The target is a 4'-phosphopantetheinyl transferase superfamily protein from Bacteroidota.

Target sequence: MIVGVGTDIESISRFRKLWISKPSILSKLFYKSEVDYAINKEKPWETLAGIWCAKESVVKSLSSVHSLNVKEVEIGKPSPEKYQVNLSISELEEKEFLFWISISHSREYATAFCVAEVLMKCP

Starting minibinder: DRESLVVIKARLKKLMQLDDELIQEIAEENKEWVEEVEKSGSGSGSGSEDDIDLIYFLYFLLMRFVAN

The predicted pose of the binder on its target:
Amino acid sequence: MIVGVGTDIESISRFRKLWISKPSILSKLFYKSEVDYAINKEKPWETLAGIWCAKESVVKSLSSVHSLNVKEVEIGKPSPEKYQVNLSISELEEKEFLFWISISHSREYATAFCVAEVLMKCP
Amino acid sequence: DRESLVVIKARLKKLMQLDDELIQEIAEENKEWVEEVEKSGSGSGSGSEDDIDLIYFLYFLLMRFVAN
């Protein structure tokens, strides 16, 4: 059952400026796995902006069911077609969530969209 | 209503003083940057619109990161 949707949009140029000026600060706002993934890309700041949008979109998609913080959301990309979401909270032991994520960007903005589903039982 | 640079810098400095393990780590590793942020947009140096925008952006990201 779909429990929510979320979206977010962020300036790529702002991520670029912060990445160039203070990469250590920006990197600490992400999981090591997320930074490792992004740093292998041509434009790490663009990838991090997309990942940030994805984190925010996950938080928004669950806002009616559970209060989350962006620091509790880890975004992975195990295959070219699929994003993976890991939540670092223990209150969700009896529920399995499935997240559907799309990340896009233009020259100026990154955006993400997230649909959250609950798979374990009817609410 | 855009907040003044002085207010934004004060709020950022307060965030960097929190006992949160991550925020404290960022503050310790970037002491020079914290001092530079305090000087940014002062008008006595060559503060720029980009520096002000970057401070505001960092404040925004940190607020989202540490908010409950």

All structures and shifts in binding here are computed predictions, unconfirmed by experiment.

Our first candidate changes the binder by L54->Y and F57->H, and it ranks far lower than the starting design, our template. On the binder's third helix, L54 lies against target K17 and L18, and F57 against target R14, F15 and L18. With a bulkier tyrosine and a more polar histidine, the binder cannot be placed reliably. A hydrophobic fit is probably disturbed, though either change could be responsible.

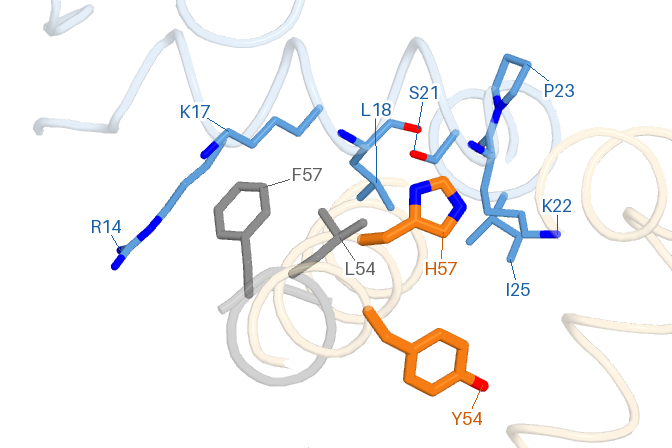
L54->Y and F57->H overlaid on the template's pose near target R14, K17 and L18, with old side chains gray, new ones orange and target residues blue. The close-ups each come from a single predicted structure, whose polar contacts are dashed; the text goes by what most predictions agree on, which may be fewer bonds.

Next come D20->E and E29->N, which together rank far lower. Binder D20, in a loop, only grazes target K71, while E29, on the second helix, forms a salt bridge with target K28. No dependable complex emerges afterward. Losing the charge at 29 is a plausible cause, but the paired changes leave that open.

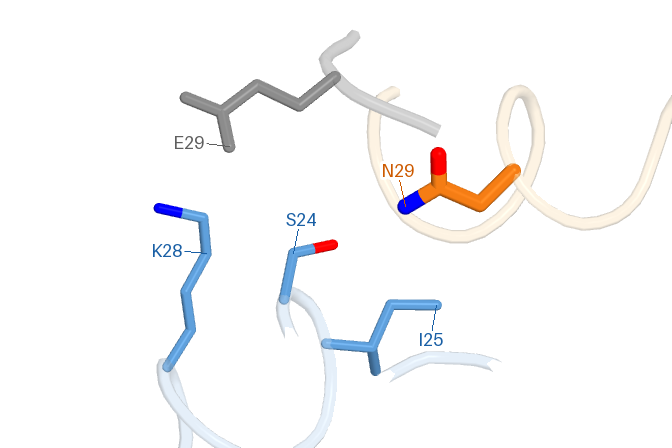
E29->N overlaid on the template's pose, beside target S24, I25 and K28.

With F60->K and V66->I, the candidate ranks higher. On the third helix, F60 hardly reaches target E10, whereas lysine forms a salt bridge with it. Position 66 just brushes target N69 with either side chain, and binder R64 gains packing against target E56. Pairing opposite charges looks like the useful step, although neither change is tested alone. Both carry forward into the new template.

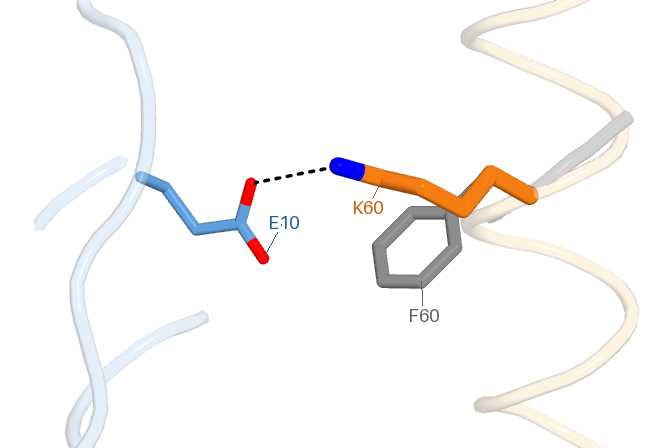
F60->K beside target E10.

I26->E ranks far lower than this template. The isoleucine, on the second helix, rests against target K28, and with glutamate there the binder finds no convincing position. An acid beside a lysine may sound attractive, but lysine also has a long hydrocarbon stem, and that may be what this position needs to cover.

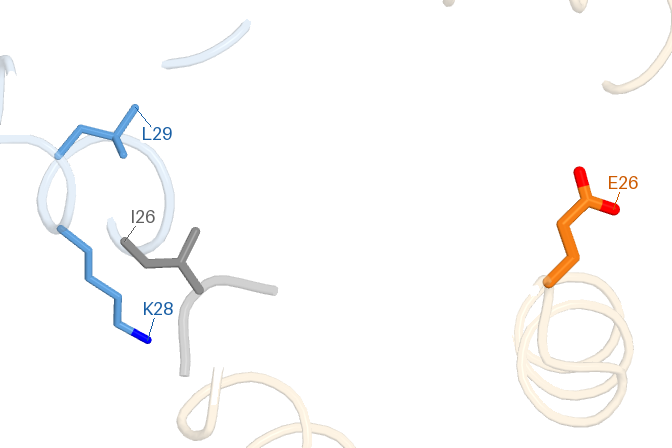
I26->E overlaid on the template's pose, near target K28 and L29.

Now take F57->L, which also ranks far lower. Phenylalanine contacts target R14, F15 and L18, while the leucine version has no trustworthy placement. Since leucine is hydrophobic too, this spot seems to need the size or flat face of the phenyl ring.

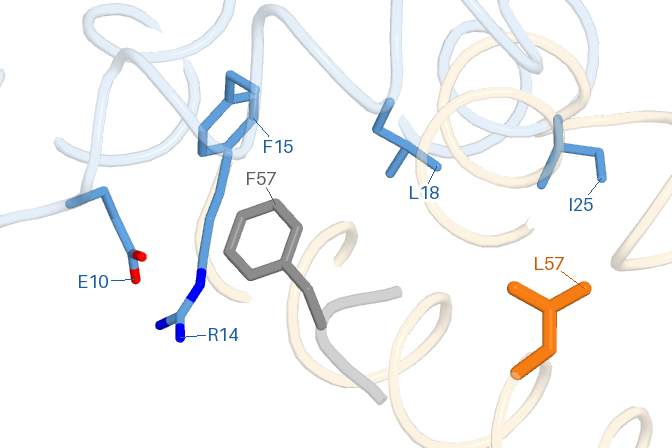
F57->L overlaid on the template's pose, among target R14, F15 and L18.

Combining L54->A with K60->Y puts the candidate far lower in the ranking. In the template, L54 leans on target K17 and binder K60 pairs with target E10. Alanine shortens one side chain, tyrosine removes the other's charge, and the complex becomes uncertain. Either loss could matter.

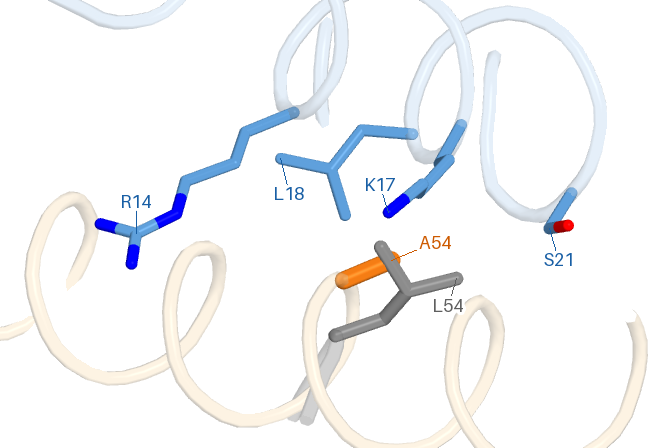
L54->A near target R14, K17, L18 and S21.

The candidate with E25->Y ranks lower. On the second helix, E25 both lies against target K28 and forms a salt bridge with it. Tyrosine keeps the packing without the charge, and the bridge from binder E29 to the same lysine disappears too. Covering K28 is apparently no substitute for balancing its charge.

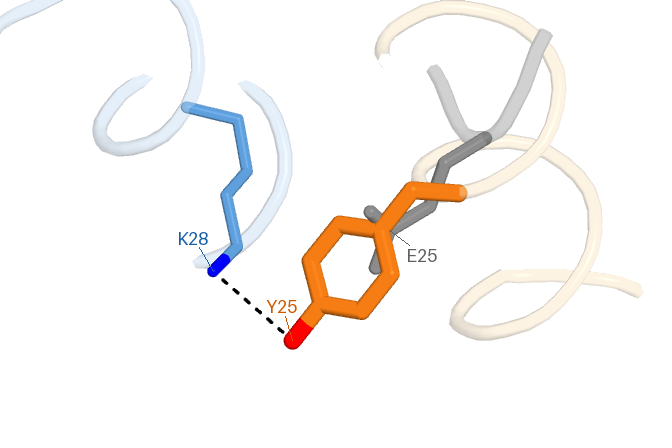
E25->Y beside target K28.

L22->F with A67->L ranks about level with the template. On the second helix, L22 only skims target K28, while phenylalanine settles against target K28 and L29. Loop position 67 goes from faint contact with target L68 and N69 to a backbone hydrogen bond with N69. However, binder R64 loses its packing against target E56. The gains and the loss may cancel, and neither change is kept.

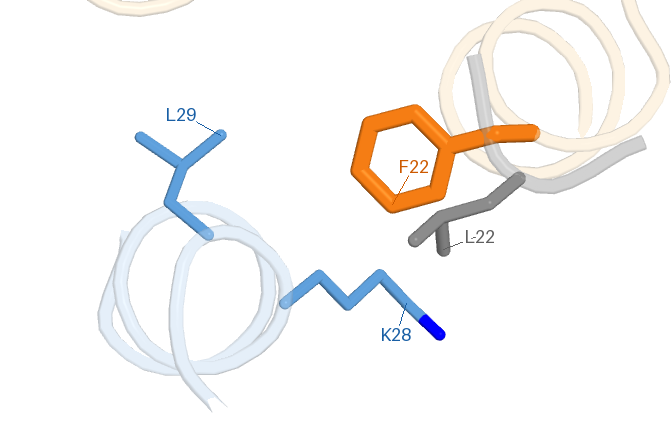
L22->F beside target K28 and L29.

Then we have E29->R, and it ranks far lower. The glutamate sits against target I25 and bridges to target K28; with arginine, no reliable arrangement is predicted. The likely trouble is that attraction to the lysine turns into repulsion, which fits the earlier suspicion about asparagine at this position.

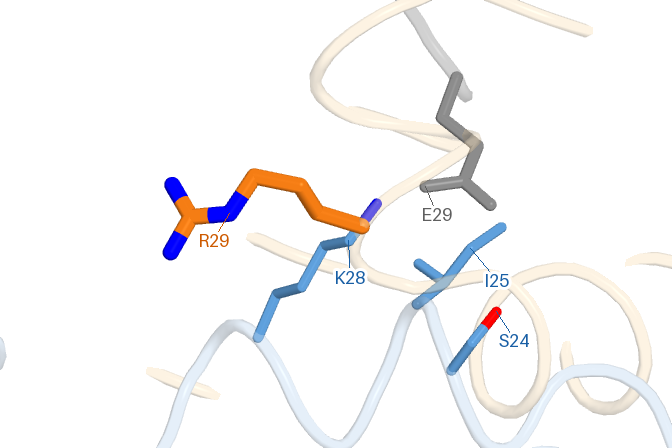
E29->R overlaid on the template's pose, near target S24, I25 and K28.

L58->F together with A67->L ranks far lower as well. L58, on the third helix, nestles against target L18 and I25, while A67 lightly meets target L68 and N69. After the changes, the binder's position is in doubt. Because A67->L has already appeared in a candidate that held its rank, suspicion falls on position 58.

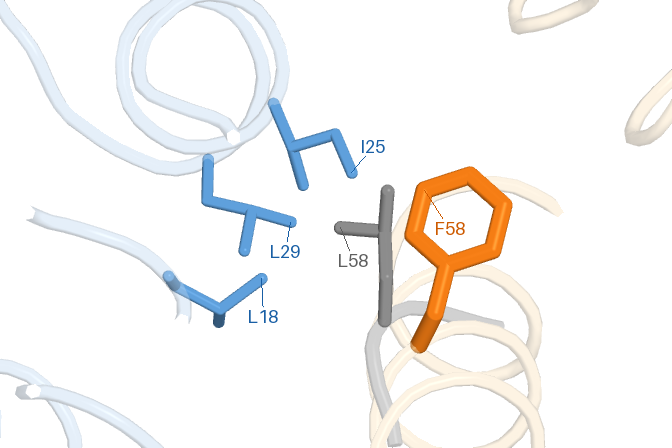
L58->F, from the candidate also carrying A67->L, near target L18, I25 and L29.

For L54->K, the rank is far lower. Leucine lies along target K17, and the lysine version cannot be docked with confidence, perhaps because it brings positive charge to an already positive patch. The tyrosine and alanine tried here came with other changes, but all three results are consistent with a need for a medium-sized hydrophobic side chain.

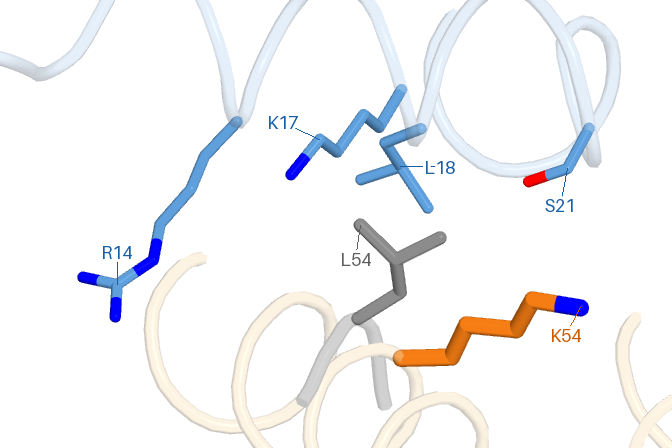
L54->K overlaid on the template's pose, near target R14, K17 and L18.

One position back along the third helix, D53->W ranks far lower. Aspartate makes a salt bridge with target R14, which tryptophan cannot do, and the predicted complex is no longer dependable. The lost charge, the added bulk or both could be at fault.

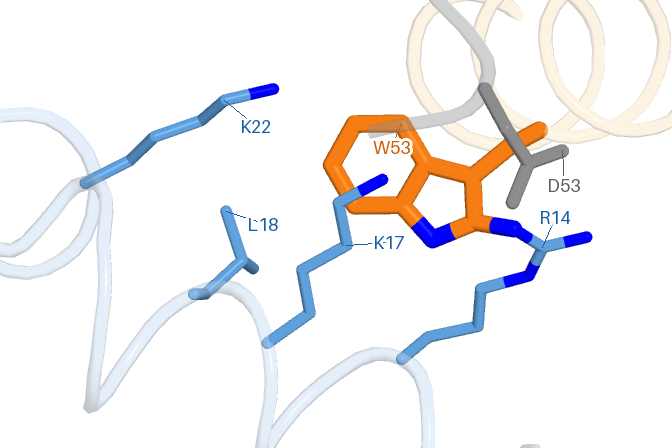
D53->W near target R14, K17, L18 and K22.

A candidate carrying E29->F and R64->I ranks far lower. E29 contacts target I25 and pairs with target K28, while R64, on the third helix, lies against target W52 and E56 and forms a salt bridge with the latter. Neither replacement can supply a salt bridge, and no clear binding arrangement remains. We cannot divide the blame between them.

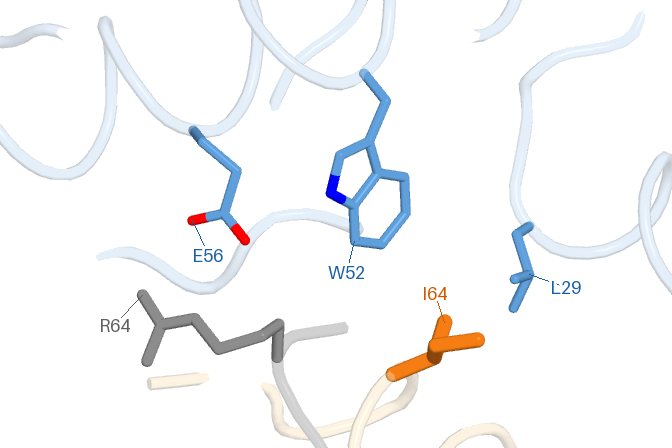
R64->I overlaid on the template's pose, near target L29, W52 and E56.

Here is L58->F by itself, and it ranks far lower. Leucine's contacts with target L18 and I25 again give way to an uncertain placement, so this change is damaging even without A67->L. The space probably cannot take a rigid ring. Notice the contrast between neighbors: binder position 57 favors phenylalanine over leucine, and 58 favors the reverse.

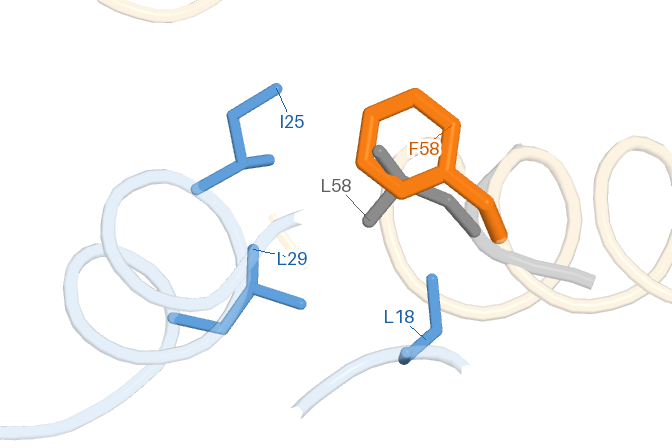
L58->F alone, near target L18, I25 and L29.

E36->W leaves the rank essentially unchanged. On the second helix, E36 makes only glancing contact with target K22, and tryptophan finds no lasting partner. Binder I26 also loses its packing against target K28, and binder K60 its bridge to target E10, which suggests that this bridge is dispensable. The template stays as it is.

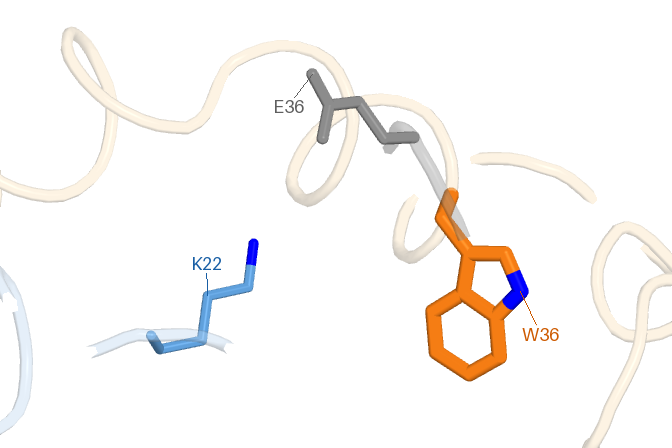
E36->W near target K22.

The pair F65->L and A67->G ranks about the same as the template. Late in the third helix, leucine keeps phenylalanine's contacts with target L29, W52 and K71, and its backbone gains a hydrogen bond to that of K71. Glycine retains only alanine's faint contact with target N69, and binder N68 loses its hydrogen bond to N69. Position 65 seems to accept a smaller hydrophobic residue, at least in this pairing, but neither change carries forward.

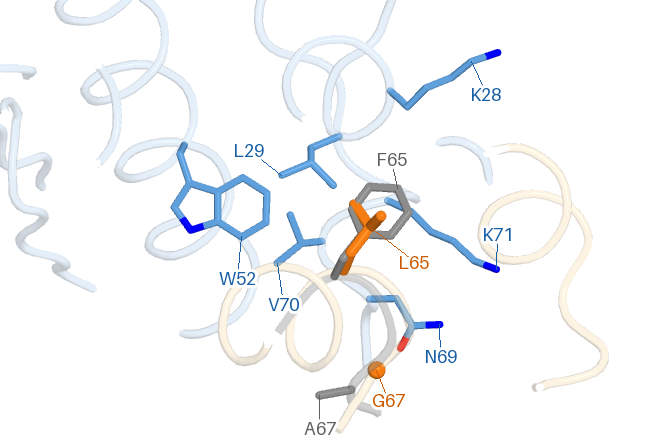
F65->L and A67->G near target L29, W52, N69 and K71.

With N30->I, the candidate ranks far higher. The asparagine, on the second helix, has no consistent contact with the target, and isoleucine only grazes target I25. Elsewhere, binder F65 gains packing and a backbone hydrogen bond with target V70, while E25 loses its packing against target K28 and N68 its hydrogen bond to target N69. These contacts do not explain so large a gain, though a hydrophobic residue here might help seat the helices. This candidate becomes the template.

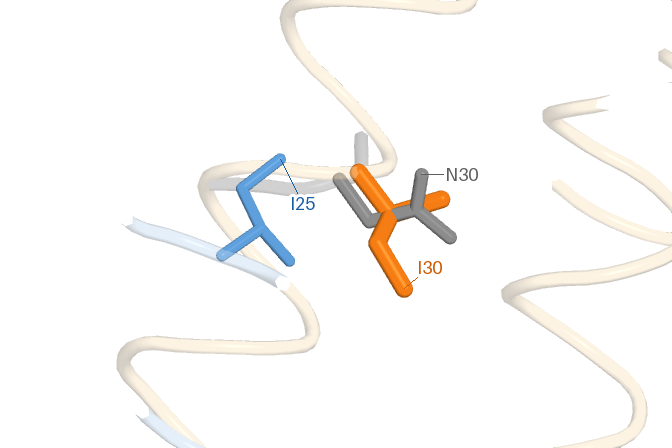
N30->I beside target I25.

The best design overall therefore carries N30->I, F60->K and V66->I. It ranks far higher than the start, with a confidently predicted interface.

Its sequence is: DRESLVVIKARLKKLMQLDDELIQEIAEEIKEWVEEVEKSGSGSGSGSEDDIDLIYFLYKLLMRFIAN

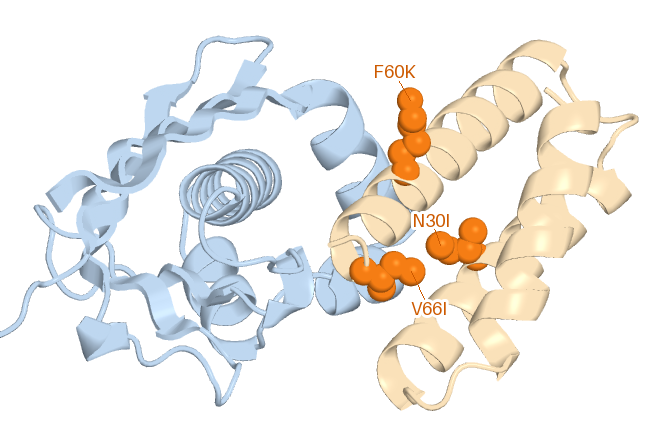
The final complex, with the target pale blue, the binder pale orange and the side chains from N30->I, F60->K and V66->I as orange spheres.

So what does this target want? The predictions favor a hydrophobic stripe on the binder's third helix, formed by L54, F57, L58, L61 and F65, lying across target F15, L18, I25, L29 and W52. They favor leucine at 54 and 58 and phenylalanine at 57, with more latitude at 65; L61 is untested. On the second helix, they favor isoleucine at 26 and 30.

Around that stripe, the predictions favor complementary charge: acids at binder 25 and 29 for target K28, and at 53 for target R14. The final model also pairs binder D20 with target K71, E36 with target K22, and R64 with target D8 and E56, although R64 sits near the like charge of the target's own K60. Binder K60 and I66 help as a pair, but the bridge to target E10 is absent from the final model.

The changes to avoid, by these predictions, are removing or reversing the acids that face target K28 and R14, putting charge at binder 26 or 54, shrinking 57 and enlarging 58.